Interviewer: The target is a STAS/SEC14 domain-containing protein from Aureispira sp.

Target sequence: MERKTKELLFILHPESIVETKVREGITELTLGELDNVTNAVNEIYDSNDEPKASLVIAPPFYLRKEVIKAYSTNNKMRYIALAIVANSFAARLVSGTLLGVRNRVALLQNKKATPSKVFADKEKAIEWLLLELKKVRK

Starting nanobody, numbered sequentially: QVQLVESGGGLVQAGGSLRLSCAASGSIDDGILMGWYRQAPGKQRELVAAITSDGEPYYADSVKGRFTLSRDNAKNTVYLQMNSLKPEDTAVYYCNVLLGRGYWGQGTQVTVSS

Computed backbone of the complex, before any changes:
């Protein structure tokens, strides 16, 4: 199952992992797409009752601070675990900042933070998400 | 780019065993996750078992203890040993890379009679 916005592609895989990546040719993420992203995410997560994990492929470009804030604070916590695959030093730094903001917001709201990790290796991220999914399905 | 072909399905009585094979047409990178999936009529395709090149297995709870995943790197082949088969294991079985893009093969039919 796939959903597209102008900037992002979302793929629900049979493993119950929702993969998110930047569409080909896109060089930035903008605030103007937030509502479309929210709608696409909701359609995917509402497609069935199974618990789902999120795999995000970090974009190969810098994100503006307001974009990082919006994506780290505007997302509903619909996944049971989040893995970000970041292959460059800059992408890992940006991803760590995003997770830090997200975890800070959860703490201020007195909620348990969803397990979240940054990986250099996509296969290691997938392995970790499968383990997290197994914990919840029991 | 690797093509994967499933084989080894068949009809077997409950309690019996089958060994499925997934042959790769080319070299598989050591870090690539490969797995077996199954789809019963009217159901969604599900992950049954997964293994990395370092041999760390994952099994769905429904098959844990009965199914064993292994890899022969010299033959570029992944095996699924299925023991103590039950009628609910009846499905078409597929192999693929995890979160793989593109196509599923024809699969191999496994039918477990009571």
């Amino acid at each position: 199952m796939e959903r597209k916005t102008k900037e992002l592609l979302f793929i629900l895989h049979p493993e119950s992992i929702v993969e998110t990546k930047v569409r080909e040719g896109i060089t930035e993420l903008t605030l103007g797409e937030l509502d479309n992203v929210t709608n696409a995410v909701n359609e995917i997560y509402d497609s069935n009752d199974e618990p789902k994990a999120s795999l995000v492929i970090a974009p190969p470009f810098y994100l503006r601070k307001e974009v990082i804030k919006a994506y780290s604070t505007n997302n509903k916590m619909r996944y049971i675990a989040l893995a970000i695959v970041a292959n460059s030093f800059a992408a890992r730094l940006v991803s760590g900042t995003l997770l830090g903001v997200r975890n800070r917001v959860a703490l201020l709201q007195n909620k348990k933070a969803t397990p979240s990790k940054v990986f250099a290796d996509k296969e290691k991220a997938i392995e970790w998400l499968l383990l997290e999914l197994k914990k919840v399905r029991k | 780019q690797v093509q994967l072909v499933e084989s080894g399905g068949g009809l077997v009585q409950a309690g019996g065993s089958l060994r499925l094979s997934c042959a790769a047409s080319g070299s598989i990178d050591d870090g690539i996750l490969m797995g077996w999936y199954r789809q019963a009529p009217g159901k969604q395709r599900e992950l049954v078992a997964a293994i990395t090149s370092d041999g760390e297995p994952y099994y769905a709870d429904s098959v844990k203890g009965r199914f064993t995943l292994s890899r022969d790197n010299a033959k570029n082949t992944v095996y699924l040993q299925m023991n103590s088969l039950k009628p609910e294991d009846t499905a078409v079985y597929y192999c693929n890379v995890l979160l793989g893009r593109g196509y599923w093969g024809q699969g191999t039919q496994v039918t477990v009679s009571s």

All structures and binding effects here are computed predictions, not laboratory measurements.

What does Thr52Asn + Asp54Ala do in the binder's CDR2?

Designer: Thr52 rests against the target's helical Glu127, and Asp54 puts a like charge nearby. The variant scores far above the start and becomes the template. Asn52 hydrogen-bonds to Glu127 and touches Glu123, which binder Ser53 now hydrogen-bonds to. Ala54 makes no steady contact. Both new bonds and reduced repulsion probably help.

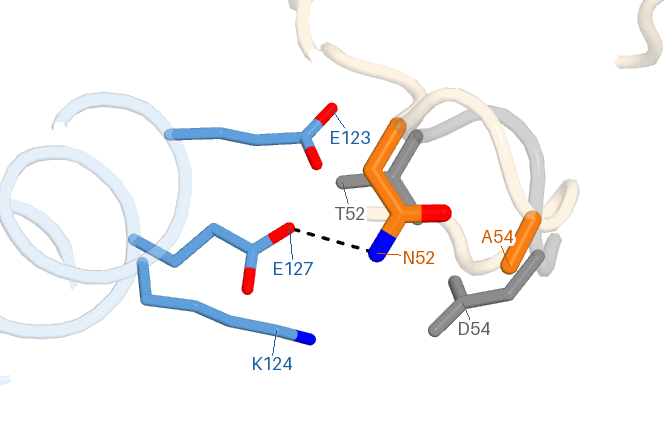
Thr52Asn + Asp54Ala near target Glu123 and Glu127, with old side chains gray, new ones orange and target residues blue. Throughout, dashed lines are the polar contacts of just the one model drawn; the text follows the consensus of the predictions, so the two can differ.

Interviewer: And Asn52Val?

Designer: Replacing that hydrogen-bonding amide ranks far lower. Valine still touches Glu127 but cannot bond to it, and Ser53's bonds to Glu123 vanish, suggesting that this position needs polarity.

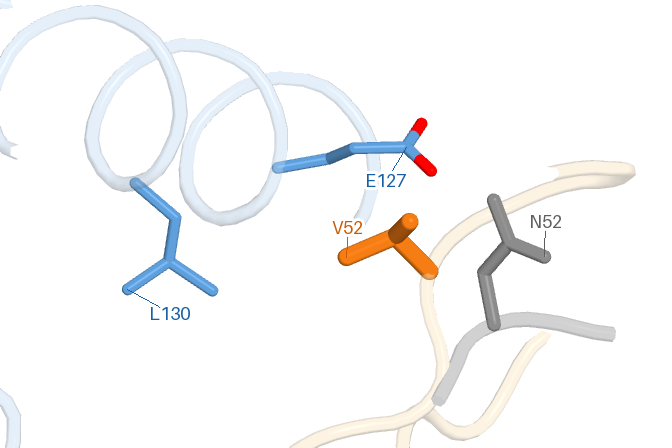
Asn52Val near target Glu127 and Leu130, with the old binder laid onto the new pose.

Interviewer: What about Gly31Arg + Ile32Lys in CDR1?

Designer: Both original residues only graze target Glu123. The pair ranks higher and becomes the template. Arg31 finds no steady partner and Lys32 only brushes Glu123, so the benefit may be general attraction to an acidic surface.

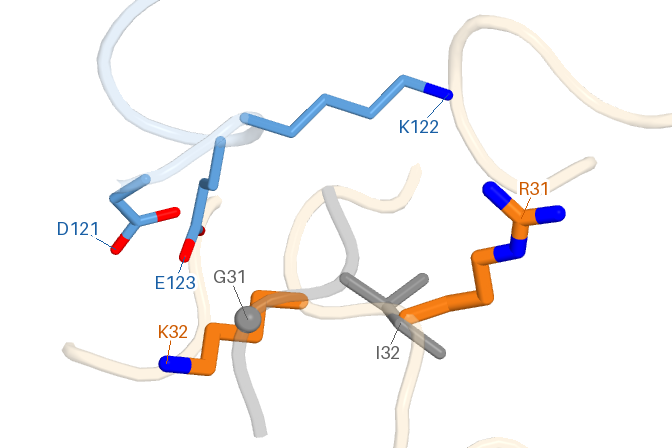
Gly31Arg + Ile32Lys beside target Asp121, Lys122 and Glu123.

Interviewer: Next, Lys32Gly + Leu33Tyr?

Designer: Lys32 skims Glu123, while Leu33 lies against the target helix at Glu123, Ile126 and Glu127. This scores below the template. Tyr33 meets the same residues, so the contacts don't explain it; lost charge or added bulk might.

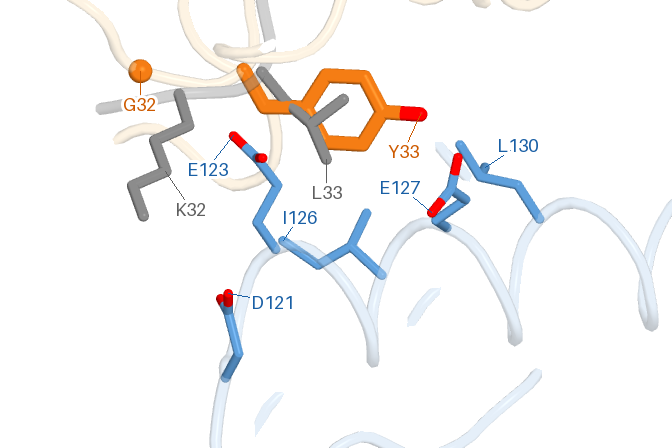
Lys32Gly + Leu33Tyr near target Glu123, Ile126 and Glu127.

Interviewer: How does Leu33Glu + Leu98Met fare?

Designer: Leu33 covers that helix, and Leu98 in CDR3 touches target Glu15 and Ile126. The variant ranks far lower, with no reliable binding arrangement predicted. A carboxylate between Glu123 and Glu127 is the likelier problem, though methionine could contribute.

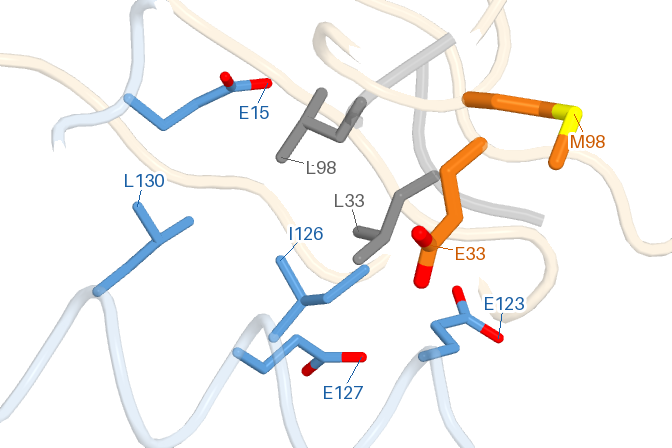
Leu33Glu + Leu98Met laid onto the earlier pose, near target Glu15, Glu123, Ile126 and Glu127.

Interviewer: And Tyr58Asp + Leu99Glu?

Designer: Tyr58 in CDR2 leans on target Leu130 and Lys134. Leu99 in CDR3 nestles among His13, Glu15, Ile17, Glu19 and Ile126, its backbone hydrogen-bonding to Glu15. The result scores far below the template, and its placement is uncertain. Both mutations trade nonpolar surface for negative charge, presumably unwelcome on this acidic face.

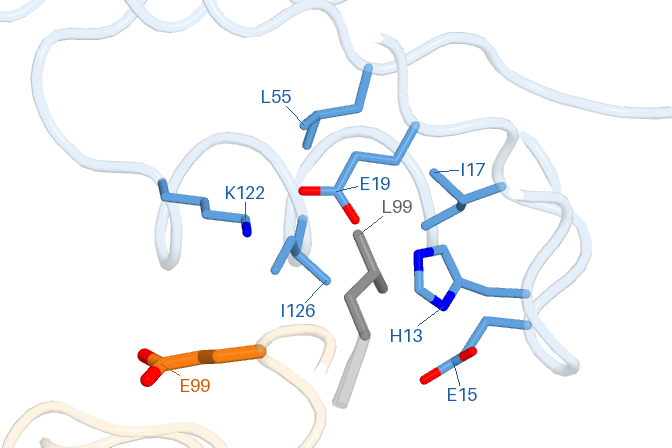
Leu99Glu laid onto the earlier pose, among target His13, Glu15, Ile17, Glu19 and Ile126.

Interviewer: What happens with Leu33Asn + Leu98Pro?

Designer: These leucines share target Ile126. Replacing them ranks far lower and yields no dependable pose. Asparagine is less hydrophobic and proline constrains the backbone, so either could disrupt that packing.

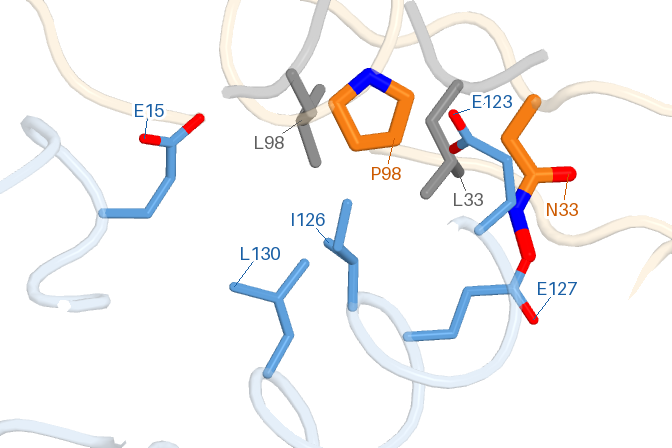
Leu33Asn + Leu98Pro near target Glu15, Glu123 and Ile126.

Interviewer: Then Lys32Tyr + Gly100Pro?

Designer: Lys32 lightly touches target Glu123, and Gly100 in CDR3 grazes His13. The pair scores far below the template, without a trustworthy pose. Losing the charge may hurt, or proline may distort the loop carrying Leu99.

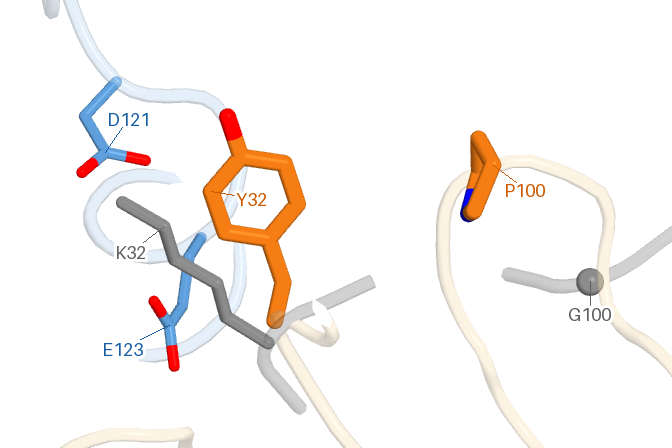
Lys32Tyr + Gly100Pro laid onto the earlier pose, near target Asp121 and Glu123.

Interviewer: What of Asn52Thr + Leu98Val?

Designer: In this template Asn52 contacts Glu127, while Leu98 spans Glu15 and Ile126. The variant ranks far lower. Thr52 still touches Glu127, but the shorter Val98 misses Ile126, and Leu99 loses Glu19. Thinner packing may combine with the absence of the amide.

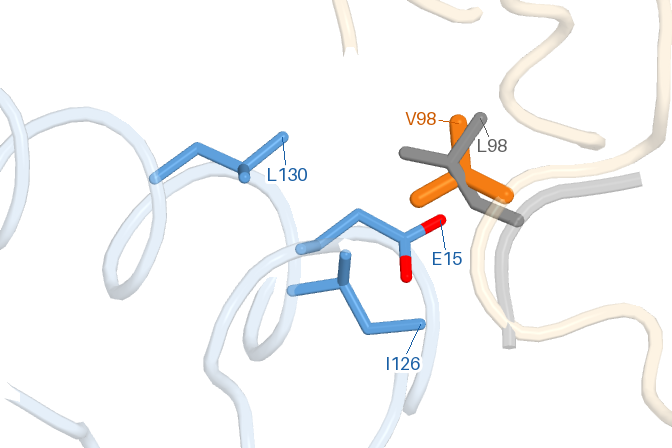
Leu98Val near target Glu15, Ile126 and Leu130.

Interviewer: And Ser53Asp + Leu99Arg?

Designer: Ser53 in CDR2 now only brushes Glu123, whereas Leu99 fills the site around Ile17 and Ile126. This scores far below the template, with no convincing docking. Aspartate could repel Glu123, and arginine may suit that partly hydrophobic site poorly despite the nearby acids.

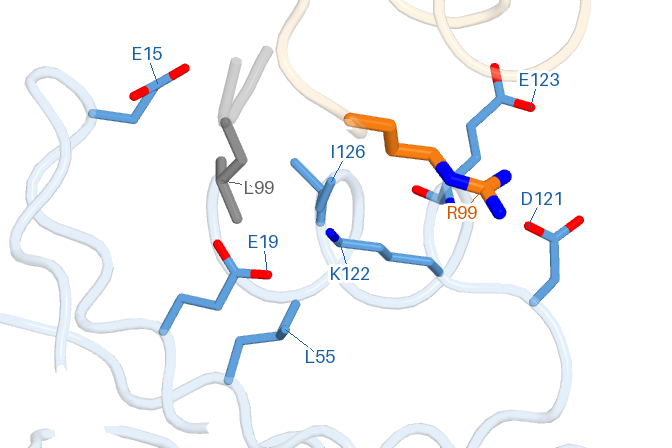
Leu99Arg laid onto the earlier pose, near target Glu15, Glu19, Lys122 and Ile126.

Interviewer: How about Leu98Glu + Leu99Met?

Designer: Both leucines touch target Glu15 and Ile126. The variant ranks far lower, and its pose is unresolved. Glu98 would plausibly repel Glu15, so this says little about methionine alone.

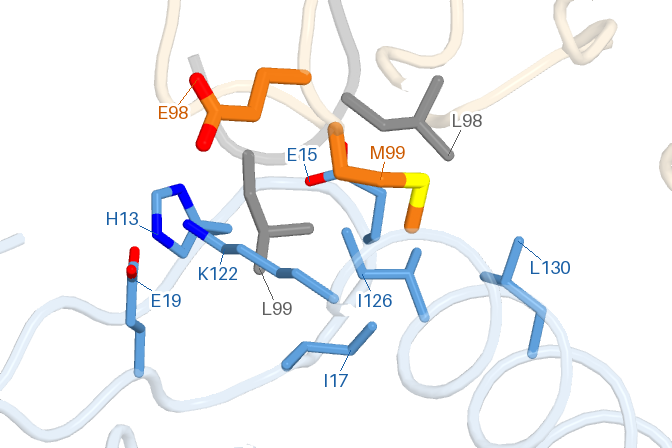
Leu98Glu + Leu99Met laid onto the earlier pose, near target Glu15, Ile17 and Ile126.

Interviewer: What does Arg31Gly + Lys32Met do?

Designer: Arg31 has no steady contact, and Lys32 just reaches Glu123. Changing both scores far below the template. Both replacements graze Glu123, and Leu98 loses Ile126. The loop's lost positive charge may be responsible.

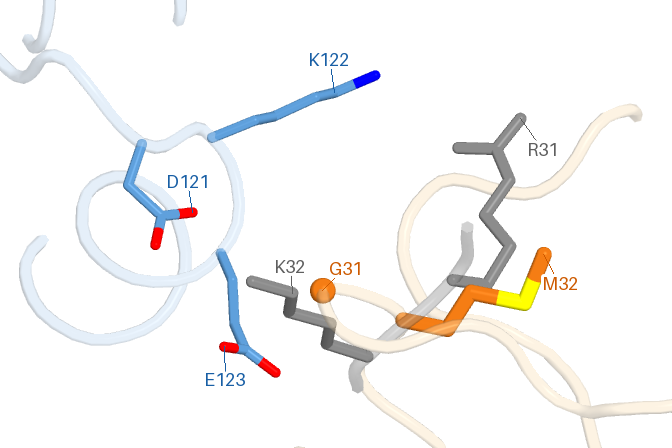
Arg31Gly + Lys32Met beside target Asp121, Lys122 and Glu123.

Interviewer: And Arg31Gly alone?

Designer: Removing that unpartnered arginine ranks about level, so the template stays. Gly31 brushes Glu123, and binder Arg101 gains a salt bridge to target Glu2. This points to Lys32 as the source of the earlier CDR1 gain, and to its removal as the previous variant's problem.

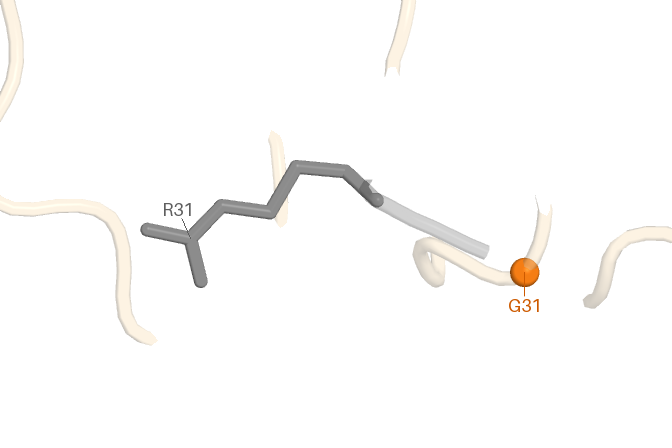
Arg31Gly, with the old binder laid onto the new pose and no target residue close enough to draw.

Interviewer: What about Leu33Phe + Leu99Phe?

Designer: These leucines both contact target Ile126, and Leu99 also bonds to Glu15. The aromatic pair ranks far lower. Phe33 keeps the same neighbours, and Phe99 reaches Leu55 and Lys122 but loses Glu15, backbone bond included. Leu98 loses both its partners, so the rings probably displace CDR3.

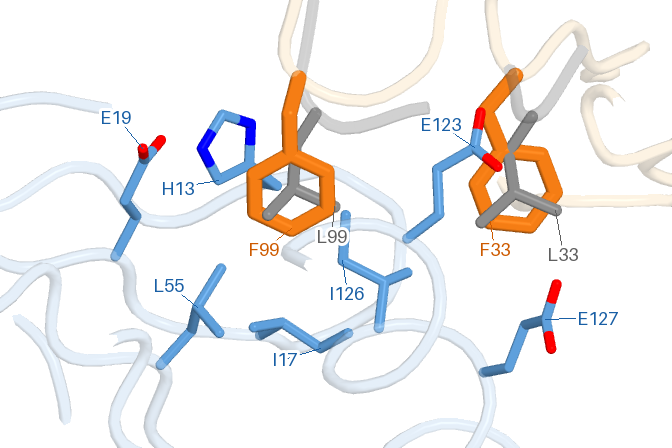
Leu33Phe + Leu99Phe near target Ile17, Leu55, Glu123 and Ile126.

Interviewer: And Arg101Ser in CDR3?

Designer: Arg101 has no lasting target contact in the template. The variant scores above it and becomes the new template. Ser101 has none either, so contacts offer no explanation. Arg101 lies near target Lys21 in the starting design, so relief of repulsion is one possibility.

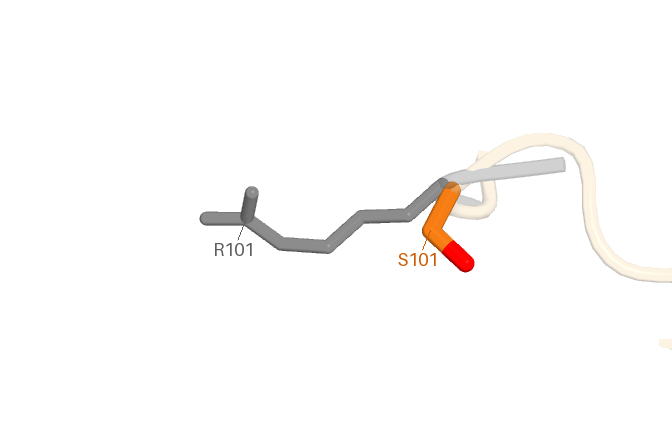
Arg101Ser, with no target residue close enough to draw.

Interviewer: What happens with Leu33Ala + Glu56Arg?

Designer: Leu33 covers Glu123, Ile126 and Glu127, with a backbone hydrogen bond to Glu123. Glu56 in CDR2 sits near the like-charged Glu127. The pair ranks lower. Arg56 forms a salt bridge to Glu127 and Ser53 bonds to Glu123 again, but Ala33 retains only Glu123, while Asn52 and Leu98 lose packing. Those losses apparently outweigh the polar gains.

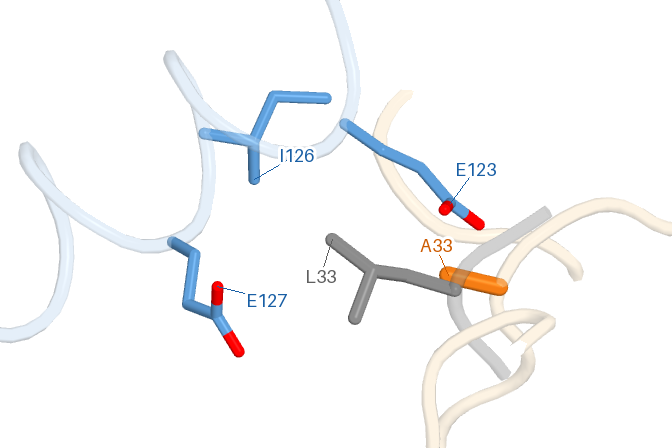
Leu33Ala near target Glu123, Ile126 and Glu127.

Interviewer: And Arg31Gln?

Designer: Arg31 only skims Glu123 here. Glutamine scores below the template while making the same faint contact. Since glycine was tolerated in the previous template, charge alone is an unconvincing explanation, and the cause remains unclear.

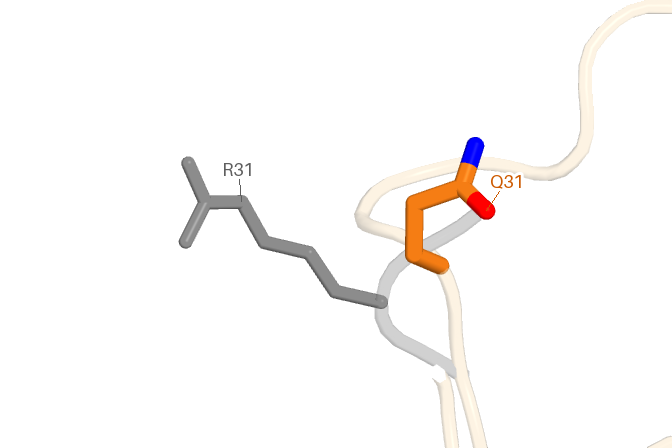
Arg31Gln, with no target residue close enough to draw.

Interviewer: Which design comes out best overall?

Designer: The one carrying Gly31Arg + Ile32Lys + Thr52Asn + Asp54Ala + Arg101Ser. It scores far above the start, with a confidently predicted interface.

Its sequence: QVQLVESGGGLVQAGGSLRLSCAASGSIDDRKLMGWYRQAPGKQRELVAAINSAGEPYYADSVKGRFTLSRDNAKNTVYLQMNSLKPEDTAVYYCNVLLGSGYWGQGTQVTVSS

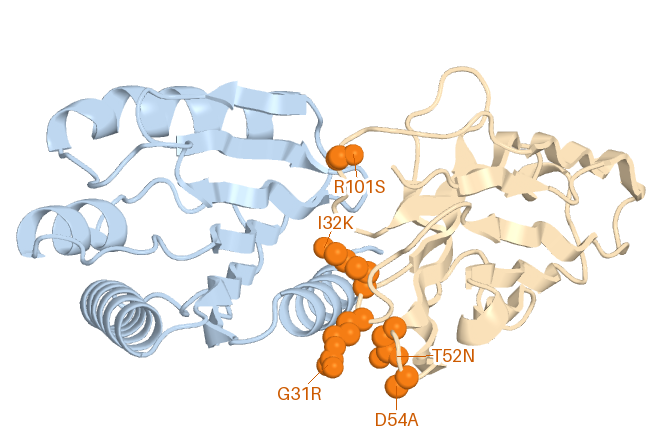
The final complex, with the target pale blue, the binder pale orange and side chains differing from the start as orange spheres.

Interviewer: What does this target want from a binder?

Designer: The predictions favor leucine-sized hydrophobic side chains at binder positions 33, 98 and 99, gathered around target Ile126, with Leu99's backbone bonding to Glu15. Every variant altering these leucines ranks lower, although each carries two mutations, leaving individual blame uncertain.

Along the acidic helix, they favor Asn52 as a hydrogen-bond donor to Glu127, paired with an uncharged Ala54, and Lys32 near Glu123. Positive charge is not useful everywhere: serine ranks higher than arginine at 101, and glycine matches arginine at 31.

Around this core, binder Tyr37 and Trp104 touch target Pro14, Tyr37 bonds to Glu15, Leu47 and Tyr58 cover Leu130, and Asp61 forms a salt bridge with Lys134. These are modelled contacts, none probed by a single mutation.

The predictions argue against adding acids near the target's glutamates, putting proline in CDR3, placing valine at 52, or making the central leucines charged, smaller or aromatic.